# A helical minibinder on kinesin light chain

The starting design is an 86-residue minibinder modelled against kinesin light chain from Autobranchia, possibly a single domain of that protein.

Target sequence: MCYIEQSKGRYANHEKAIEMFLQAHSIAGAKYREGHPDLVDTALALAQAYSSTGSEDGESAAEKYLNECLASCQTLHGPHHPKTLQVQDELARLYIRTDRSQDALSLLRPMLKEKCEVHGDYSEEVSDCHKMIASIYLSQGDLEKSLKAYKKCHGIETLVLGKNHRKTKDTERTMDILMASPGLSSKFVLSKEDELKKRPKFNAIVKPSKQVGGFKPQV

Starting binder: SSSSALAAVVLKLLAWLQLGPDSVESVTPNYASRIPAVAEDSDDEEVRSMRAVFEEVIERSDNPRAIALARYVRRQLDSVLRRRRR

The binder's first helix lies across the target's helices. Its Leu11 sits against target Leu138, Leu143 and Leu184, its Ala15 against target Ser135, Leu138 and Ser139, and its Lys12 forms a salt bridge with target Asp99. The third helix covers target Ile177 and Leu184, while the second reaches target Ser52 and Arg97.

All structures here are predicted, and each effect comes from comparing computed interfaces, with nothing measured.

## The first helix and its neighbors

The first mutant changes binder serine 23 to valine, at a loop position that grazes target Arg93 and Arg97. It is predicted to match the starting design, which remains the running best. Valine only brushes Arg97, apparently adding little useful surface.

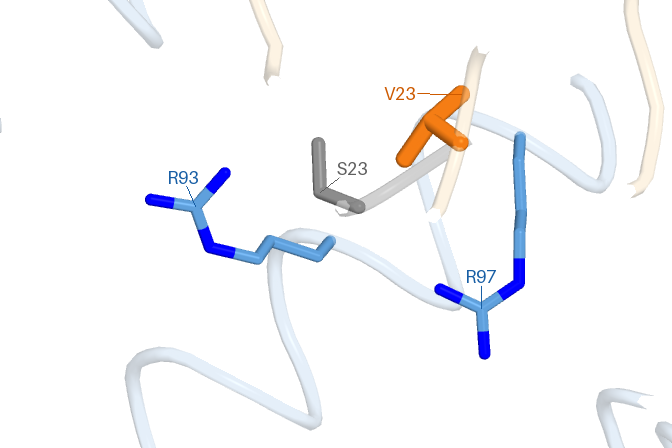
Serine 23 to valine near target Arg93 and Arg97, with the old side chain gray, the new one orange and target residues blue. In every panel, a dashed line is a polar contact in that particular model; the text follows the consensus of the predictions, so the two can differ.

Next come leucine 11 to valine and leucine 14 to alanine. Leu11 rests on target Leu138, Leu143 and Leu184, while Leu14 just reaches target Leu138 and Leu178. This mutant is predicted to bind far more loosely, and no reliable pose emerges. Both swaps remove hydrophobic bulk, a plausible cause, though their effects cannot be separated.

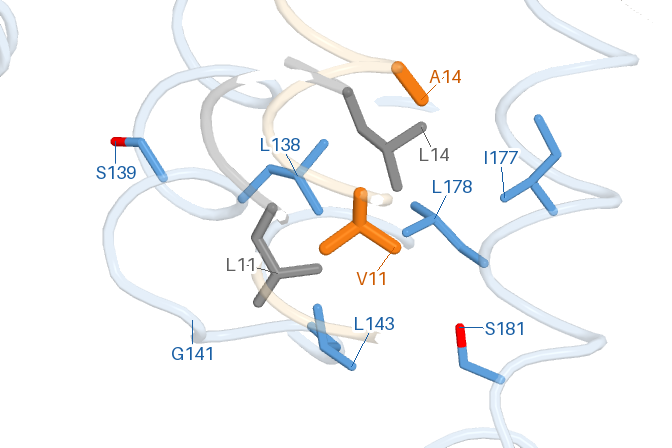
Leucine 11 to valine and leucine 14 to alanine, with target Leu138, Leu143 and Leu178.

Alanine 15 to leucine is paired with glutamate 59 to tyrosine. Ala15 nestles against target Ser135, Leu138 and Ser139; Glu59 has no lasting contact. Computationally, the pair compares very unfavorably with the running best and cannot be placed with confidence. Leucine may be too large for so close a fit, although the tyrosine could contribute.

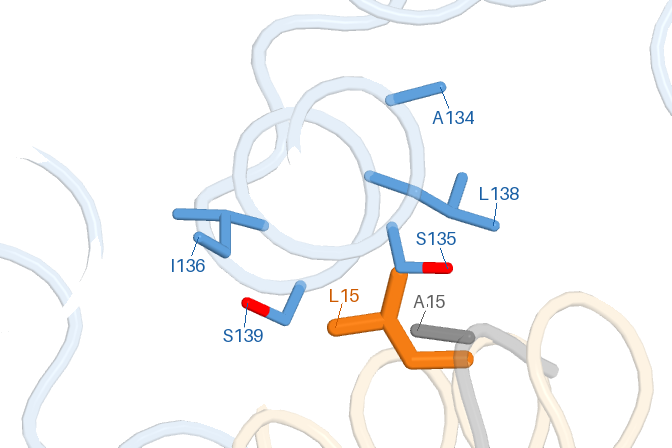
Alanine 15 to leucine, laid onto the earlier pose beside target Ser135, Leu138 and Ser139.

Another mutant combines alanine 7 to glutamine with glutamate 56 to glutamine. Ala7 is clear of the target, and Glu56 skims target Ile177, Ala180 and Ser181. The mutant is predicted to outperform the running best and takes its place. Gln56 settles against Ile177 and Ala180, while Gln7 has no stable partner in this pose. A neutral amide may suit that nonpolar patch better than a charge, but neither swap is tested alone.

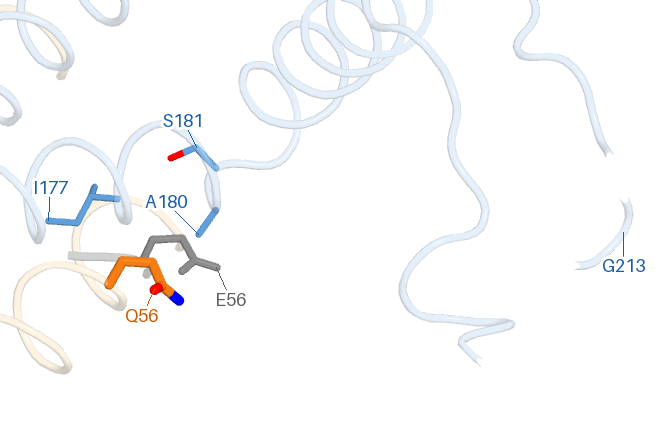
Glutamate 56 to glutamine beside target Ile177, Ala180 and Ser181.

## The loop and the hydrophobic center

Glutamate 25 to tyrosine comes with proline 29 to serine. Glu25 forms a salt bridge with target Arg10 and a backbone hydrogen bond with target Tyr11; Pro29 leans on target Tyr3 and Ser7. The predicted binding is looser. Neither replacement keeps a regular contact, suggesting that this pose loses its hold near the target's N-terminus.

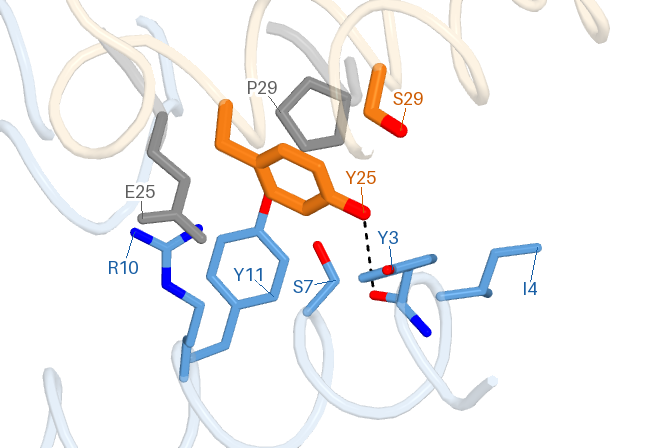
Glutamate 25 to tyrosine and proline 29 to serine, with target Tyr3, Ser7, Arg10 and Tyr11.

Leucine 11 to isoleucine alters a side chain now lying against target Leu138 and Leu143. In the model, this mutant binds far less favorably than the running best, with no dependable pose. The two residues are isomers, so shape is the likely issue. Isoleucine, like the valine tried earlier, branches next to the backbone and may fit this site or the helix poorly.

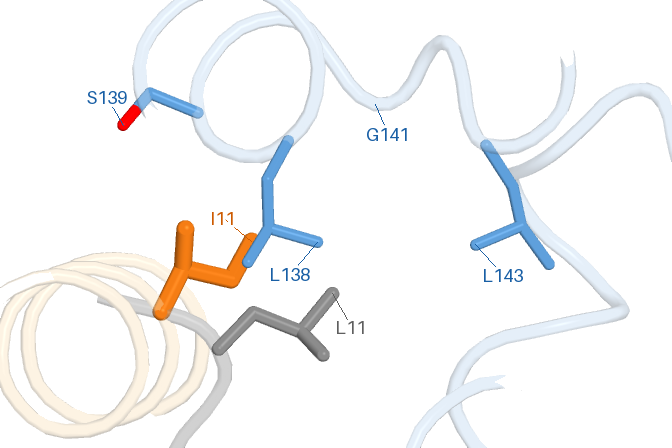
Leucine 11 to isoleucine among target Leu138, Ser139, Gly141 and Leu143.

Serine 23 to threonine returns to the light contact with target Arg93 and Arg97. Its predicted standing is about level with the running best, which is kept. Threonine, similar in size to valine, likewise only grazes Arg97.

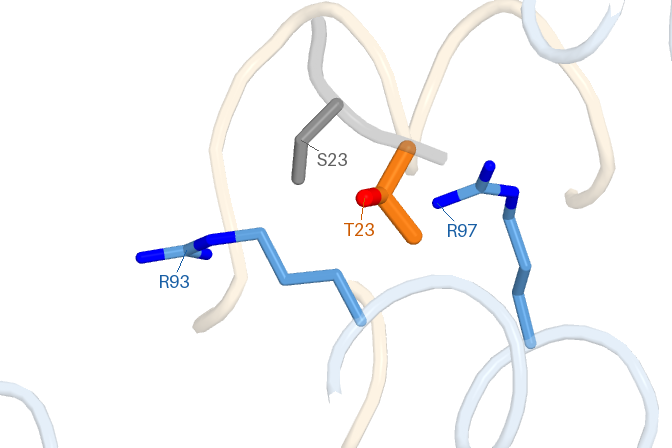
Serine 23 to threonine near target Arg93 and Arg97.

Serine 23 to isoleucine replaces the same lightly engaged serine. This mutant is predicted to bind more tightly and becomes the running best. Ile23 lies against target Arg93, binder Asp22 gains a salt bridge to that arginine, and binder Trp16 meets target Ile96, though binder Ser26 loses contacts. Isoleucine probably reaches arginine's hydrocarbon stem where the shorter valine and threonine fall short.

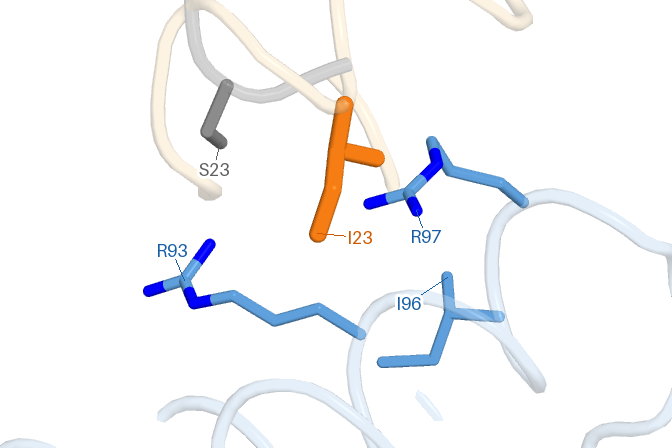
Serine 23 to isoleucine with target Arg93, Ile96 and Arg97, the old binder laid onto the new pose.

## The flanks of the central patch

Three swaps arrive together: glutamine 18 to phenylalanine, valine 24 to proline and aspartate 62 to glycine. Gln18 touches target Tyr150 and hydrogen-bonds to target Thr174, while Val24 is free. Asp62 pairs with target Arg173 but lies near the like charge of target Asp170. Computationally, the mutant binds more favorably, and all three swaps are carried forward.

The pose shifts, and Phe18 sits among target Leu138, Thr174, Ile177 and Leu178, a largely nonpolar pocket suited to an aromatic ring. Pro24 makes no consistent contact, and Gly62 gives up both the salt bridge and the repulsion. The ring is an attractive explanation, but its share is unknown.

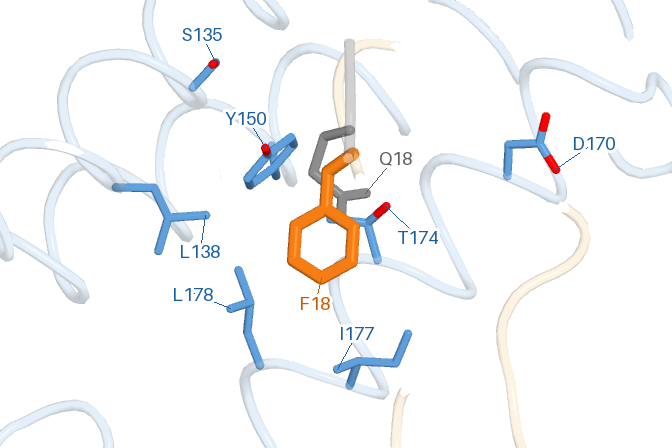
Glutamine 18 to phenylalanine among target Leu138, Tyr150, Thr174, Ile177 and Leu178.

The next mutant carries alanine 15 to glutamate, glutamate 25 to glutamine and methionine 50 to threonine. Ala15 retains its close fit, with a backbone hydrogen bond to target Ser135. Glu25 is now disengaged, and Met50 covers target Gly183 and Leu184. The set is predicted to fall far below the running best. Glu15 hydrogen-bonds to target Ser101 and Ser139 but leaves Leu138, while Gln25 and Thr50 find no partner. The new bonds may not repay burying a charge and losing methionine's packing.

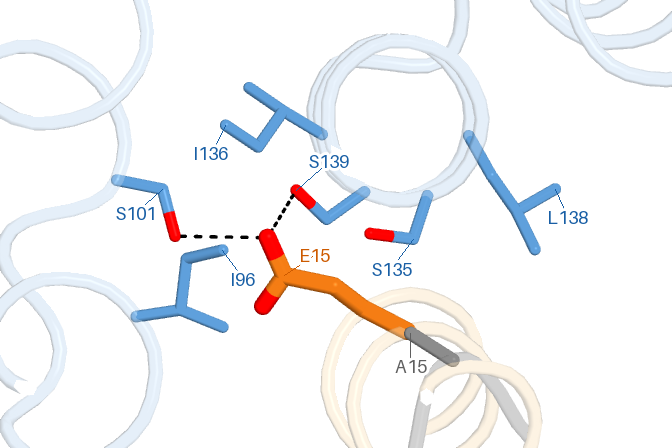
Alanine 15 to glutamate near target Ile96, Ser101, Ser135 and Ser139.

Glutamine 7 to tyrosine, tryptophan 16 to phenylalanine and phenylalanine 18 to glutamate all fall on the first helix. Gln7 by now hydrogen-bonds to the backbone of target Gly183 and Leu184, Trp16 covers target Ile96 and Arg97, and Phe18 fills its pocket. Binding is predicted to be much looser. Tyr7 meets target Leu184 and Lys187 without those bonds, and Phe16 scarcely reaches Ile96. Glu18 turns to target Lys131 and Tyr150, hydrogen-bonding to Thr174. Leaving the pocket's nonpolar walls uncovered is one likely cost among several.

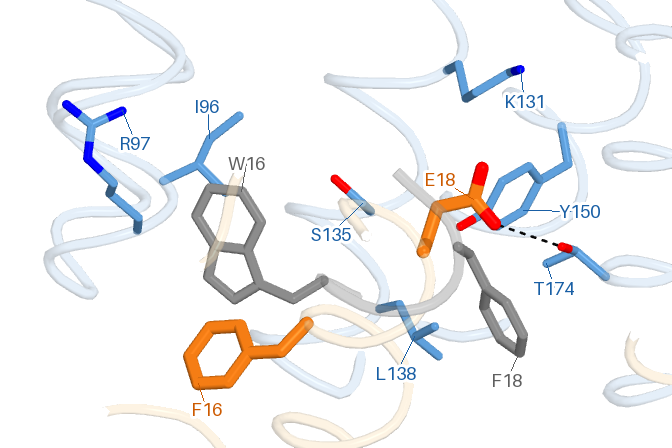
Phenylalanine 18 to glutamate and tryptophan 16 to phenylalanine, with target Ile96, Arg97, Lys131, Tyr150 and Thr174.

Alanine 15 to proline joins phenylalanine 18 to leucine and methionine 50 to aspartate. The original residues contact the target around Ser135, Ile177 and Leu184, respectively. The computed binding is far less favorable than that of the running best. Pro15 keeps alanine's neighbors but loses the hydrogen bond, Leu18 no longer reaches target Leu138, and Asp50 trades packing for a salt bridge with target Lys187. Proline may distort the helix, and reduced nonpolar coverage could add to the loss.

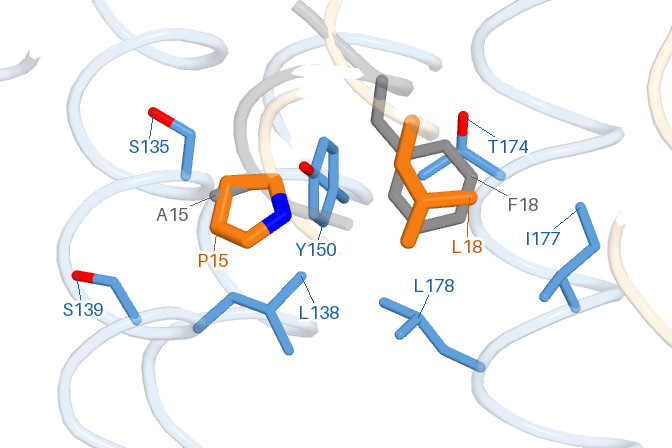
Phenylalanine 18 to leucine and alanine 15 to proline, with target Ser135, Leu138, Thr174 and Ile177.

## The third helix and the polar rim

Proline 24 to serine accompanies glutamine 56 to glutamate and arginine 60 to aspartate. Pro24 is off the interface, Gln56 touches target Ala180, and Arg60 lies along target Asp176 and Ile177. This set is predicted to underperform the running best by a wide margin. Ser24 remains free, Glu56 moves to Ile177, and Asp60 holds only a backbone hydrogen bond with target Arg173. Adding acids near Asp176 while removing arginine's long side chain plausibly hurts.

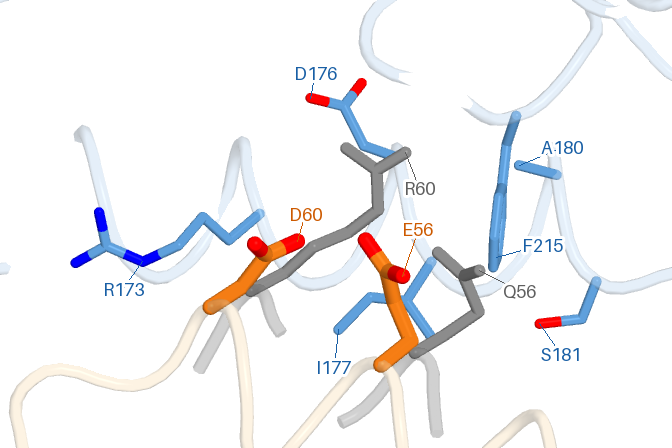
Arginine 60 to aspartate and glutamine 56 to glutamate, near target Arg173, Asp176, Ile177 and Ala180.

Proline 29 to isoleucine changes a residue that no longer holds the target. The mutant is predicted to bind much like the running best, which stays. Isoleucine also makes no lasting contact, consistent with a position that matters little in this pose.

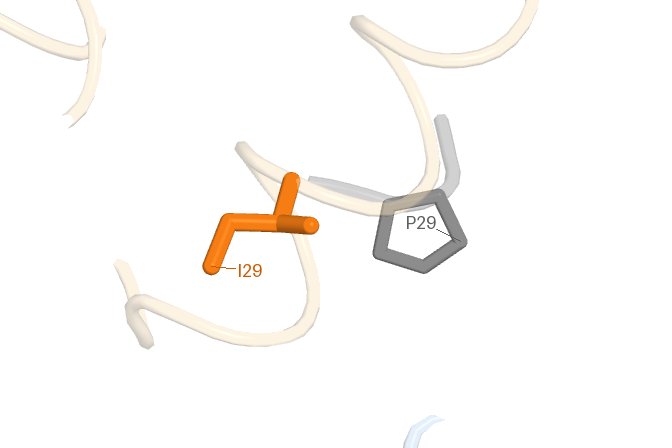
Proline 29 to isoleucine, the old binder laid onto the new pose, with no target residue close enough to draw.

Lysine 12 to threonine replaces the residue that pairs with target Asp99 and rests on target Ser139. Computationally, it compares very unfavorably with the running best. Threonine makes only glancing contact with either. Because this swap stands alone, it is good evidence that lysine's reach, charge or both are important here.

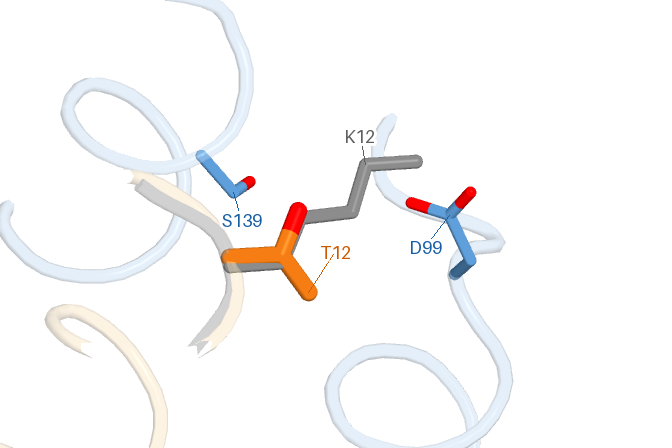
Lysine 12 to threonine beside target Asp99 and Ser139.

Tryptophan 16 to leucine is combined with glutamate 25 to threonine and serine 49 to alanine. Trp16 covers target Ile96 and Arg97, Glu25 is unengaged, and Ser49 brushes target Gly183. The mutant is predicted to surpass the running best and replaces it. Leu16 keeps both of tryptophan's partners, Thr25 hydrogen-bonds to the backbone of target Ser52, and Ala49 meets target Phe188. Binder Met50 loses target Leu184. The gain may come from extending both edges of the interface, though no swap is isolated.

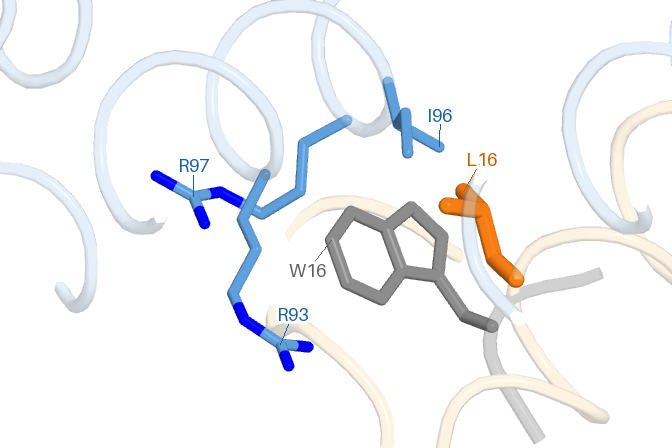
Tryptophan 16 to leucine with target Arg93, Ile96 and Arg97.

## The outer surface

Aspartate 41 to asparagine neutralizes a second-helix residue with no regular target contact. Predicted binding is essentially unchanged, and the swap is not kept. The pose shifts, for reasons the contacts do not reveal, but Asn41 remains unengaged.

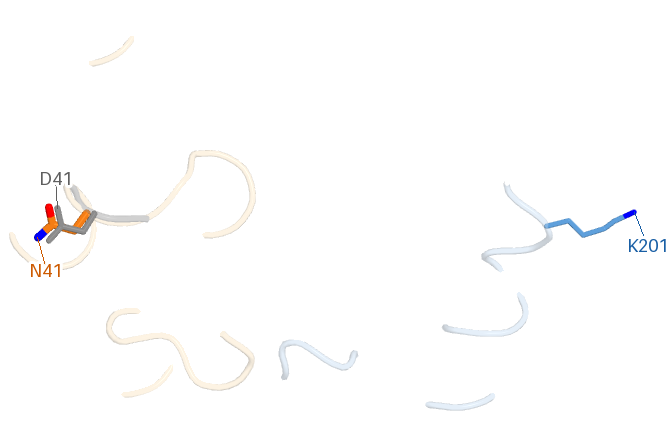
Aspartate 41 to asparagine near target Lys201.

Glutamate 40 to aspartate and arginine 86 to lysine also involve residues without stable partners. In the model, this mutant binds comparably to the running best, which is retained. Both swaps preserve charge and neither creates a contact, so little change is unsurprising.

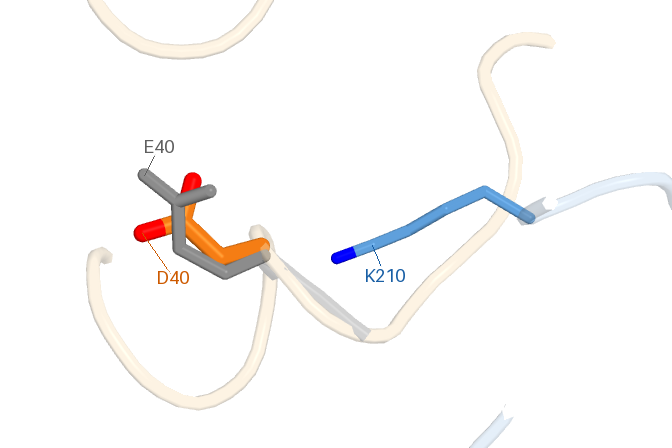
Glutamate 40 to aspartate near target Lys210, the old binder laid onto the new pose.

## The assembled interface

The best design overall is the mutant that adds Leu16, Thr25 and Ala49 to the previously retained Gln7, Phe18, Ile23, Pro24, Gln56 and Gly62. It is predicted to bind far better than the start, with a confidently modelled interface.

Final binder: SSSSALQAVVLKLLALLFLGPDIPTSVTPNYASRIPAVAEDSDDEEVRAMRAVFEQVIERSGNPRAIALARYVRRQLDSVLRRRRR

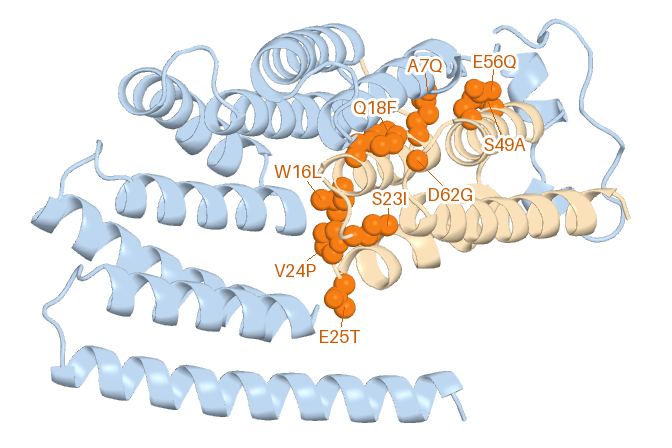
The final complex, target pale blue and binder pale orange, with side chains that differ from the start as orange spheres.

The predictions favor a first helix with leucine at 11 against target Leu138 and Leu184, and a long positive side chain at 12 for target Asp99. Single swaps support both. Evidence from combined swaps favors a small alanine at 15, phenylalanine at 18 in the pocket around target Ile177 and Leu178, and leucine at 16 over target Ile96 and Arg97.

In the loop, isoleucine is preferred at 23, and the favored design uses Thr25 to bond to the target backbone. The third helix presents nonpolar Ala49, Met50, Val53 and Val57 to the target from Ile177 to Phe188, with neutral Gln56 beside target Ala180 and Arg60 beside target Asp176.

The predictions argue against branching next to the backbone at 11 and a short neutral residue at 12. Less directly, they disfavor bulk, charge or proline at 15 and acids at 18, 50, 56 or 60. New hydrogen bonds and salt bridges do not rescue the mutants that give up this close nonpolar fit.